# Side-chain changes in a nanobody against a clostridial chorismate mutase

The site on this chorismate mutase from Clostridia posed a mixed chemical problem. Its helices and loops placed hydrophobic side chains among acidic residues, lysines and exposed backbone, so a binder had to cover nonpolar surface without leaving polar groups unpaired.

Target sequence: MRGIRGAISVEKNTRTAILENTSLLLKEMIANNKLSENDIISIFFTATDDLDEVYPAVAARQLGFADIPLLCYQEMKVKDSLEKCIRVLMFVDFDCALQEVKHVYLKKAKKLRPDLLNQENRLDKER

Starting nanobody (VHH): EVQLVESGGGVVQPGGSLRLSCVASRIIVRDRAMAWYRQTPGNQRDWLATIWRSGLLIYADSVKGRFTVSRDNAKNTVYLQMNSLRPEDTALYYCRDRTRGYWGQGTLVTVSS

Co-folded model of the target and the binder:
């Protein structure tokens, strides 16, 4: 079992913006890790307290994650941390010997993991 | 015994199109995550696309915009529509049931002038 991490920033606190950005992040996490629904055990979401118009998990249900356990949390408030941020922790069960886990950081959330720039460059050579 | 039988491979010029079929027996494709892969000699099988049970379609960046997956539940068949084909798309193409891990035997696609 492995954990896949993801994050994305959201421009506005609106239902539409939260759902569109969450959907984009989930699709990128799925594609980069070549997942099917049977590979996913559970998905945990956090949102900063400035994103309160809808649960991010609604985007996952709209994508067809109906049989996957989903849970949303409010992200702990930290001074000077990234605002309007949605994070994802996805637990998966797949053969790690065949592929390395790809974490996904999009938009302003890329600055949370500057070390992943090398990992993004290596994705063109994956599996 | 579960069988996945790919067909529709052949020789096509660059820029051409082909549609591959994967006919399943002893499983129902509607109830499965189904995927397409391809393999060139001396290399691992490359994932191309998955259709989830829900109908969610996920594509590898290398084929996004050129390849489309669909299914016909009445015919128990999954399709791969390949457009704007390039010489690097030459490979043996496989269908896979991602739910149970079954593989088809493959159909050869050759893109050459």
């Amino acid at each position: 079992m492995r954990g896949i991490r993801g994050a994305i920033s959201v421009e506005k606190n609106t239902r539409t913006a939260i759902l569109e950005n969450t959907s984009l992040l989930l699709k990128e996490m799925i594609a980069n890790n070549k997942l099917s629904e049977n590979d996913i055990i559970s998905i945990f979401f956090t949102a900063t307290d400035d994103l309160d118009e809808v649960y991010p998990a609604v985007a996952a249900r709209q994508l067809g994650f109906a049989d996957i356990p989903l849970l949303c949390y409010q992200e702990m408030k930290v001074k000077d941390s990234l605002e309007k941020c949605i994070r994802v922790l996805m637990f998966v069960d797949f053969d790690c010997a065949l592929q390395e886990v790809k974490h996904v950081y999009l938009k302003k959330a890329k600055k949370l993991r500057p070390d992943l720039l090398n990992q993004e460059n290596r994705l063109d050579k994956e599996r | 015994e579960v069988q996945l039988v790919e067909s529709g491979g052949g020789v096509v010029q660059p820029g051409g199109s082909l549609r591959l079929s994967c006919v399943a027996s002893r499983i129902i494709v509607r109830d499965r995550a189904m995927a397409w892969y391809r393999q060139t000699p001396g290399n691992q099988r490359d994932w191309l696309a998955t259709i989830w049970r829900s109908g969610l379609l996920i594509y590898a960046d290398s084929v996004k915009g050129r390849f489309t997956v669909s299914r016909d539940n009445a015919k128990n068949t999954v399709y791969l529509q390949m457009n704007s084909l390039r010489p690097e798309d030459t490979a043996l193409y496989y269908c896979r049931d991602r739910t149970r891990g079954y593989w088809g035997q493959g159909t050869l696609v050759t893109v050459s002038s």

All structures and shifts in binding were computed, and none was checked by experiment. Numbering is sequential along each chain and follows no antibody scheme. Each mutant was built from and compared with the template, the best design up to that point.

## R to K at position 53

On a first computed look, R to K at position 53 seemed binding-neutral. In the template, this CDR2 residue hydrogen-bonded to target E37 through its backbone and formed a salt bridge with target D67. Lysine kept only the hydrogen bond, suggesting that the bridge contributed little. The template was kept.

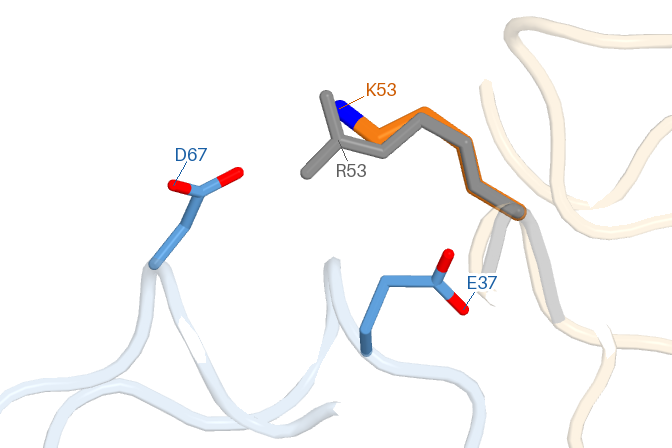
R to K at position 53, with the old side chain gray, the new one orange, and target E37 and D67 blue. These views use one predicted model apiece and draw its polar contacts as dashes; the text counts only contacts that most of the models share.

## D to L at position 31, T to N at 99, R to L at 100

There was reason to expect much weaker binding from these changes. Binder T99 in CDR3 had hydrogen-bonded to target N38, whereas D31 in CDR1 and R100 in CDR3 had no steady target contact. The mutant could not be placed reliably on the target, leaving the cause unresolved, and was dropped.

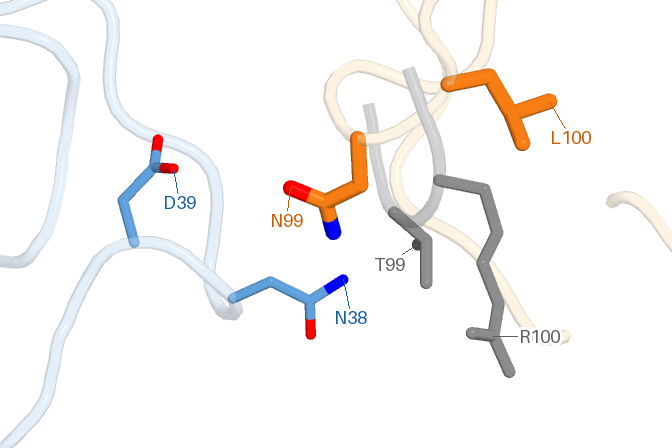
T to N at position 99 and R to L at 100, overlaid on the template's pose near target N38 and D39.

## A to S at position 33, R to Y at 53

When introduced together, these changes were predicted to impair binding. Binder A33 in CDR1 had only grazed target S36 and E37. Tyrosine at 53 replaced the charged partner of target D67 with a bulky ring, but no dependable pose emerged and neither change could be singled out. The template stood.

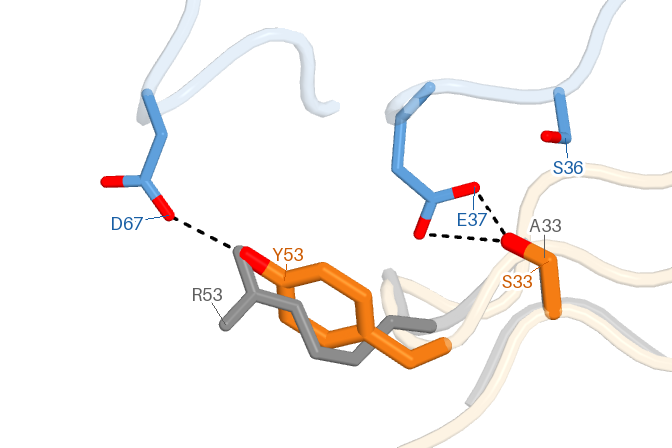
A to S at position 33 and R to Y at 53, with target S36, E37 and D67.

## T to H at position 50, R to K at 53

In the prediction, this pair seemed to leave binding about the same. Binder T50 in CDR2 had scarcely reached target S36, while histidine lay against target K34, L35 and S36 and hydrogen-bonded to the L35 backbone. Binder K53 again lacked the bridge to target D67. Since lysine alone had been neutral, the histidine contacts apparently brought no net gain, perhaps because burying a polar ring has a cost. Neither change was retained.

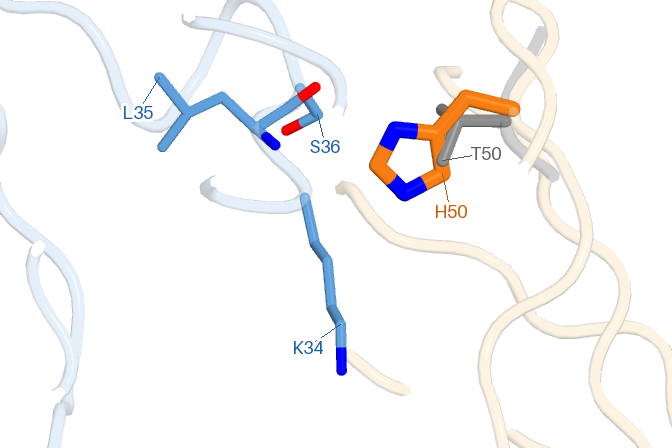
T to H at position 50, with target K34, L35 and S36.

## W to Y at position 52

W to Y at position 52 was expected to make binding much weaker. This CDR2 tryptophan had nestled against target I30, S36, E37, I40 and F65 and hydrogen-bonded to the L35 backbone. The mutant had no reliable pose and was rejected. Tyrosine probably could not reproduce the indole's combination of broad surface and well-placed donor.

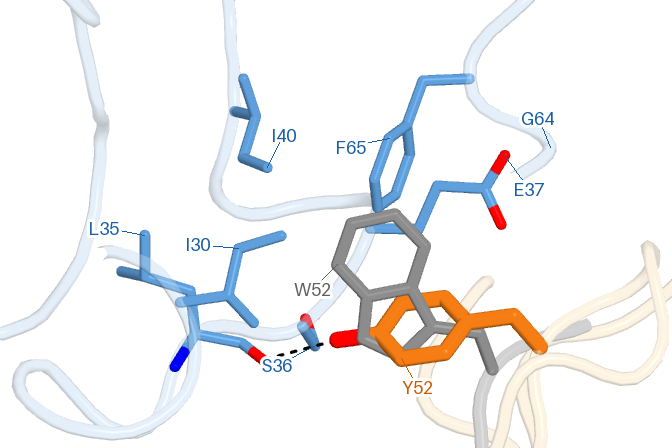
W to Y at position 52, with target I30, L35, I40, F65 and their neighbours.

## S to A at position 54, L to H at 56, T to I at 99

Introduced into this binder, these changes severely impaired predicted binding. In CDR2, S54 had rested against target G64, and L56 had brushed target K27, I30, L63 and F65. The changes removed hydroxyls at 54 and 99, the latter bonded to target N38, and made position 56 more polar. The mutant's placement was uncertain, the effects could not be separated, and it was discarded.

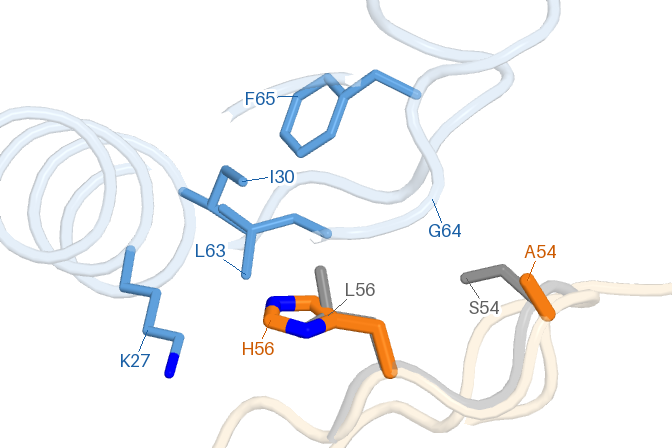
S to A at position 54 and L to H at 56, overlaid on the template's pose near target K27, I30 and L63 to F65.

## L to G at position 56, R to K at 98

As modelled, this pair seemed to hurt binding badly. Binder R98 in CDR3 had hydrogen-bonded to the target K34 backbone, lain against S36 and formed a salt bridge with D39. Lysine kept the charge without the branched guanidinium group, and glycine removed the side chain at 56. Either could have mattered, as no trustworthy pose was found. The template was unchanged.

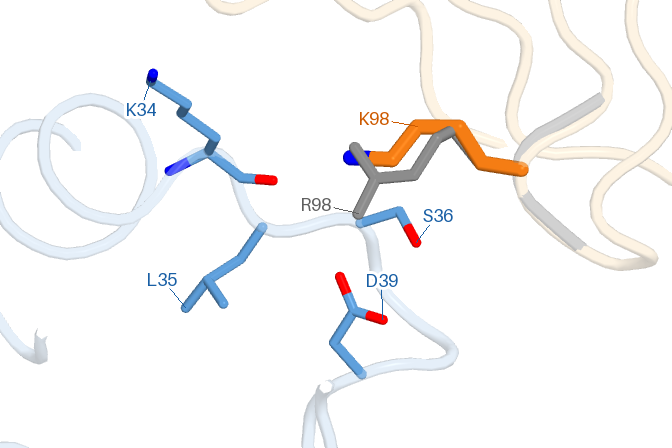
R to K at position 98, overlaid on the template's pose near target K34, L35, S36 and D39.

## W to H at position 52, R to E at 98

There was reason to expect far weaker binding from this pair. Histidine offered less surface to target I30, I40 and F65, while glutamate put a negative charge where arginine had paired with target D39. Both explanations remained inferences, since the mutant lacked a credible pose. It was set aside.

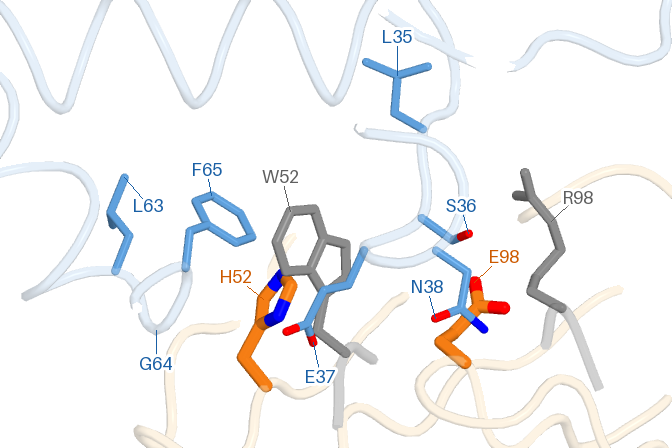
W to H at position 52 and R to E at 98, with target L35 to N38 and L63 to F65.

## A to K at position 33

On its own, A to K at position 33 was predicted to impair binding greatly. Alanine had sat just within reach of target S36 and E37. Lysine might have complemented the nearby acid, but was probably too long for the space. The mutant could not be positioned with confidence and was dropped.

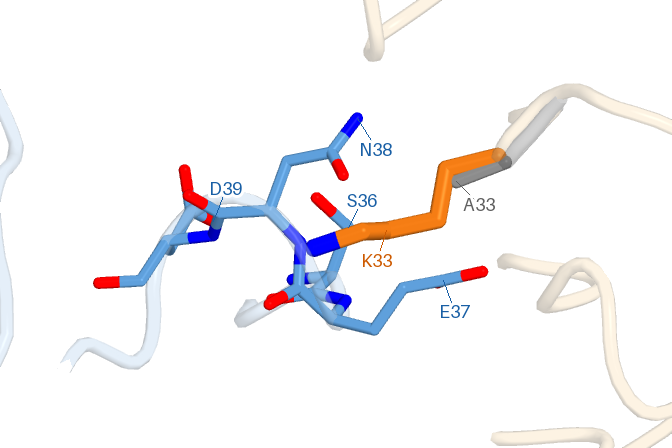
A to K at position 33, overlaid on the template's pose near target S36 to D39.

## T to V at position 50

In the computation, T to V at position 50 seemed to help binding. Replacing a hydroxyl with a methyl exchanged a marginal contact with target S36 for one with L35. Elsewhere, binder L56 now settled against target L63, and binder I58 against target K27, suggesting that valine acted indirectly by seating CDR2 better. This mutant became the template.

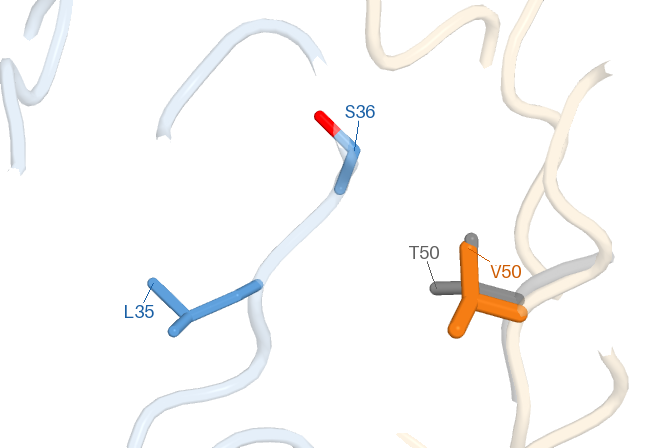
T to V at position 50, with target L35 and S36.

## L to V at position 56

L to V at position 56 was expected to weaken binding substantially. Leucine had leaned on target L63, which the shorter, beta-branched valine may have been unable to reach. No reliable pose was available to check this, and leucine stayed.

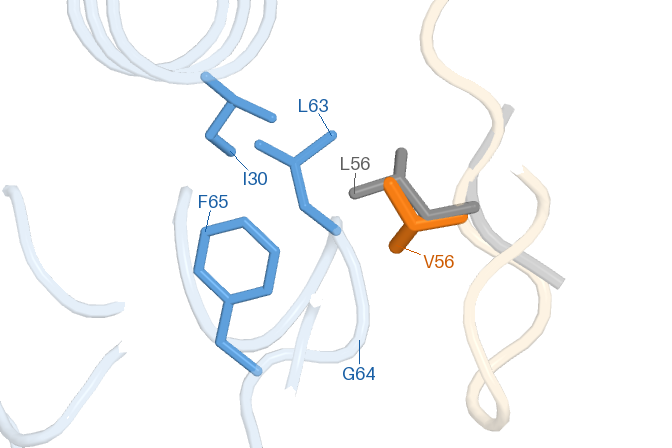
L to V at position 56, with target I30, L63, G64 and F65.

## R to S at position 30, A to S at 33, I to V at 58

When introduced together, these changes improved predicted binding. Binder S33 kept alanine's contact with target S36 and added a hydrogen bond to E37. In CDR2, V58 still met target I30 and A31 but lost K27, while binder position 30 in CDR1 had no steady contact before or after. The new hydrogen bond was a plausible contributor, though it was not isolated. All three changes entered the template.

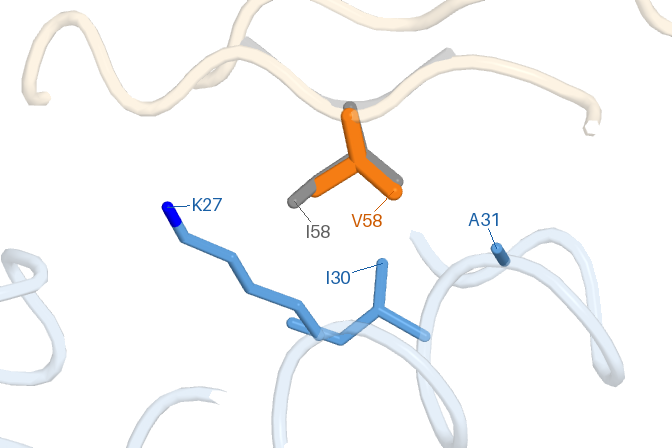
I to V at position 58, with target K27, I30 and A31.

## V to T at position 50, V to I at 58

As computed, these two reversions seemed to hurt binding severely. Threonine lost valine's light touch on target L35, isoleucine met target I30 and A31 as valine had, and binder S33 no longer rested on target S36. These small differences did not explain so large a decline, although its direction agreed with the earlier preference for V50. Both valines were kept.

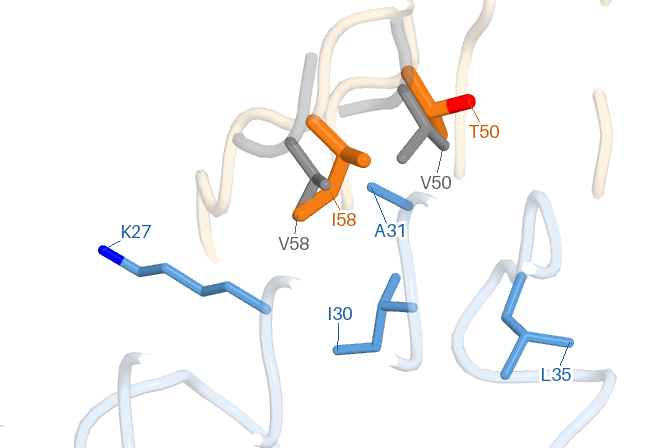
V to T at position 50 and V to I at 58, with target K27, I30, A31 and L35.

## S to D at position 54, L to T at 56, R to F at 98

Much weaker binding was expected from this combination. It put a charge where serine had met target G64, shortened the residue facing target L63, and removed the positive partner of target D39. The pose was too uncertain to assign blame, and the mutant was rejected.

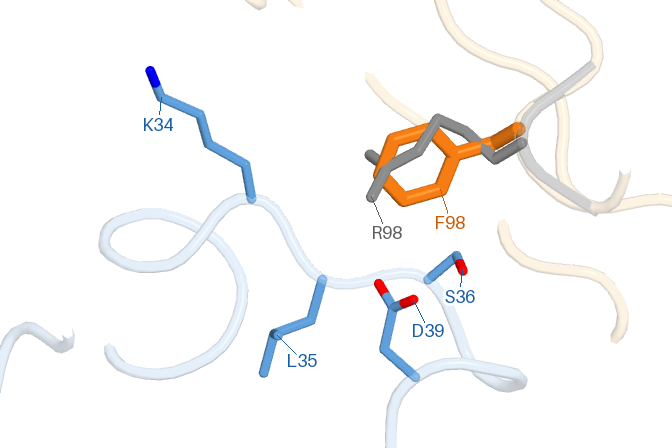
R to F at position 98, overlaid on the template's pose near target K34, L35, S36 and D39.

## L to S at position 57, T to Y at 99

Introduced into the template, this pair was predicted to improve binding. Position 57 in CDR2 had no steady target contact in either form, and Y99 only skimmed target N38, losing threonine's hydrogen bond. Binder S54, however, gained a hydrogen bond to the target L63 backbone. A small adjustment of CDR2 may have been responsible, but neither change could be credited alone. Both were carried forward.

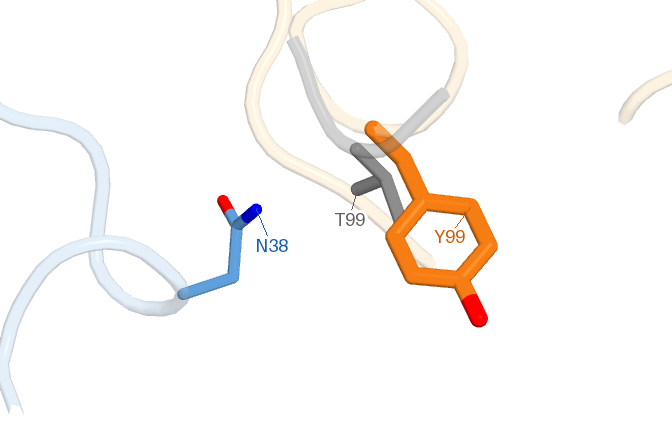
T to Y at position 99, with target N38.

## W to E at position 52, V to S at 58, Y to D at 59

In the model, these CDR2 changes seemed very harmful to binding. Binder W52 had covered target I30, I40 and F65, binder V58 had met target K27, I30 and A31, and binder Y59 had grazed A31. Polar and acidic replacements probably suited this largely nonpolar patch poorly. The mutant yielded no dependable pose and was discarded.

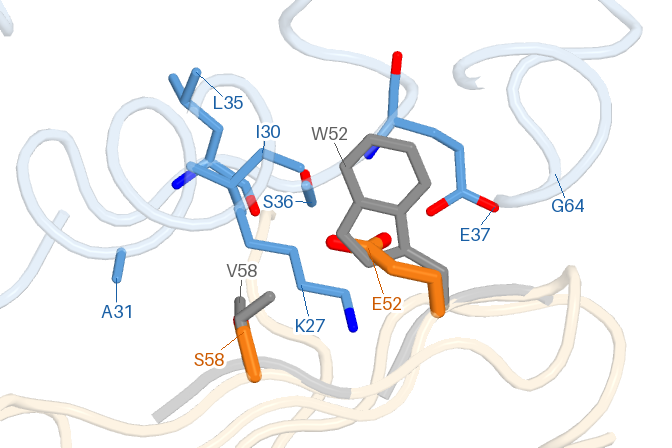
W to E at position 52 and V to S at 58, overlaid on the template's pose near target K27, I30, A31 and L35 to E37.

## R to Y at position 98

There was reason to expect weaker binding from R to Y at position 98. Tyrosine preserved the hydrogen bond to the target K34 backbone and the contact with S36, but lost the salt bridge with D39. Binder S54 also lost its bond to target L63. Arginine's charge therefore appeared useful here, and the template was retained.

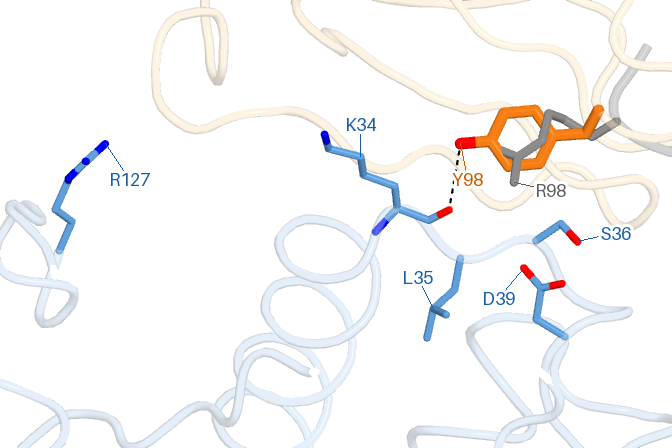
R to Y at position 98, with target K34, L35, S36, D39 and R127.

## The resulting design

The best design carried S30, S33, V50, S57, V58 and Y99 as its changed residues. It was predicted to bind far better than the starting nanobody, with a confidently modelled interface.

Final sequence: EVQLVESGGGVVQPGGSLRLSCVASRIIVSDRSMAWYRQTPGNQRDWLAVIWRSGLSVYADSVKGRFTVSRDNAKNTVYLQMNSLRPEDTALYYCRDRYRGYWGQGTLVTVSS

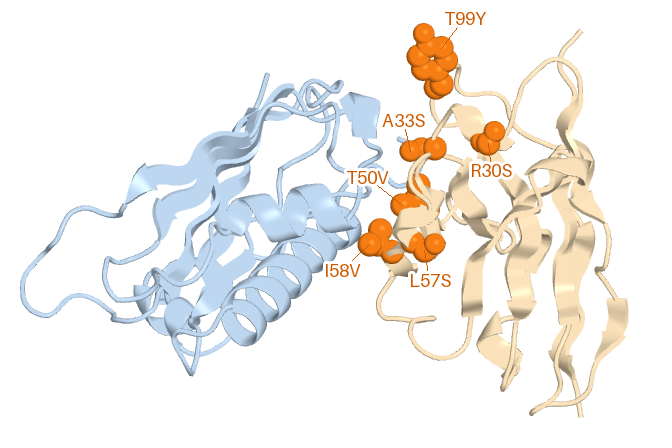
The final complex, with the target pale blue, the binder pale orange and the side chains that differ from the start as orange spheres.

## What the predictions favored

The predictions favored an interface centred on binder W52, covering target I30, I40 and F65 while bonding to the L35 backbone. Nonpolar binder residues flanked it: L56 against target K27 and L63, V58 against target K27, I30 and A31, and framework W47 against target A31 and K34. Valine was preferred to threonine at 50 despite little direct contact.

Polar partners completed the interface. Binder R98 paired with target D39, and the small hydroxyl residues S33 and S54 bonded to target E37 and the L63 backbone, respectively. Binder R53 bridged to target E37 and D67, although lysine had been tolerated there in the starting design. Near target E28, framework K64 formed a salt bridge and framework D61 brought a like charge close, but neither was varied.

The clearest things to avoid were a smaller ring at 52, a shorter side chain at 56, a long charged residue at 33, and loss of arginine at 98. Every mutant that added an acidic residue also had much weaker predicted binding, though each carried other changes as well.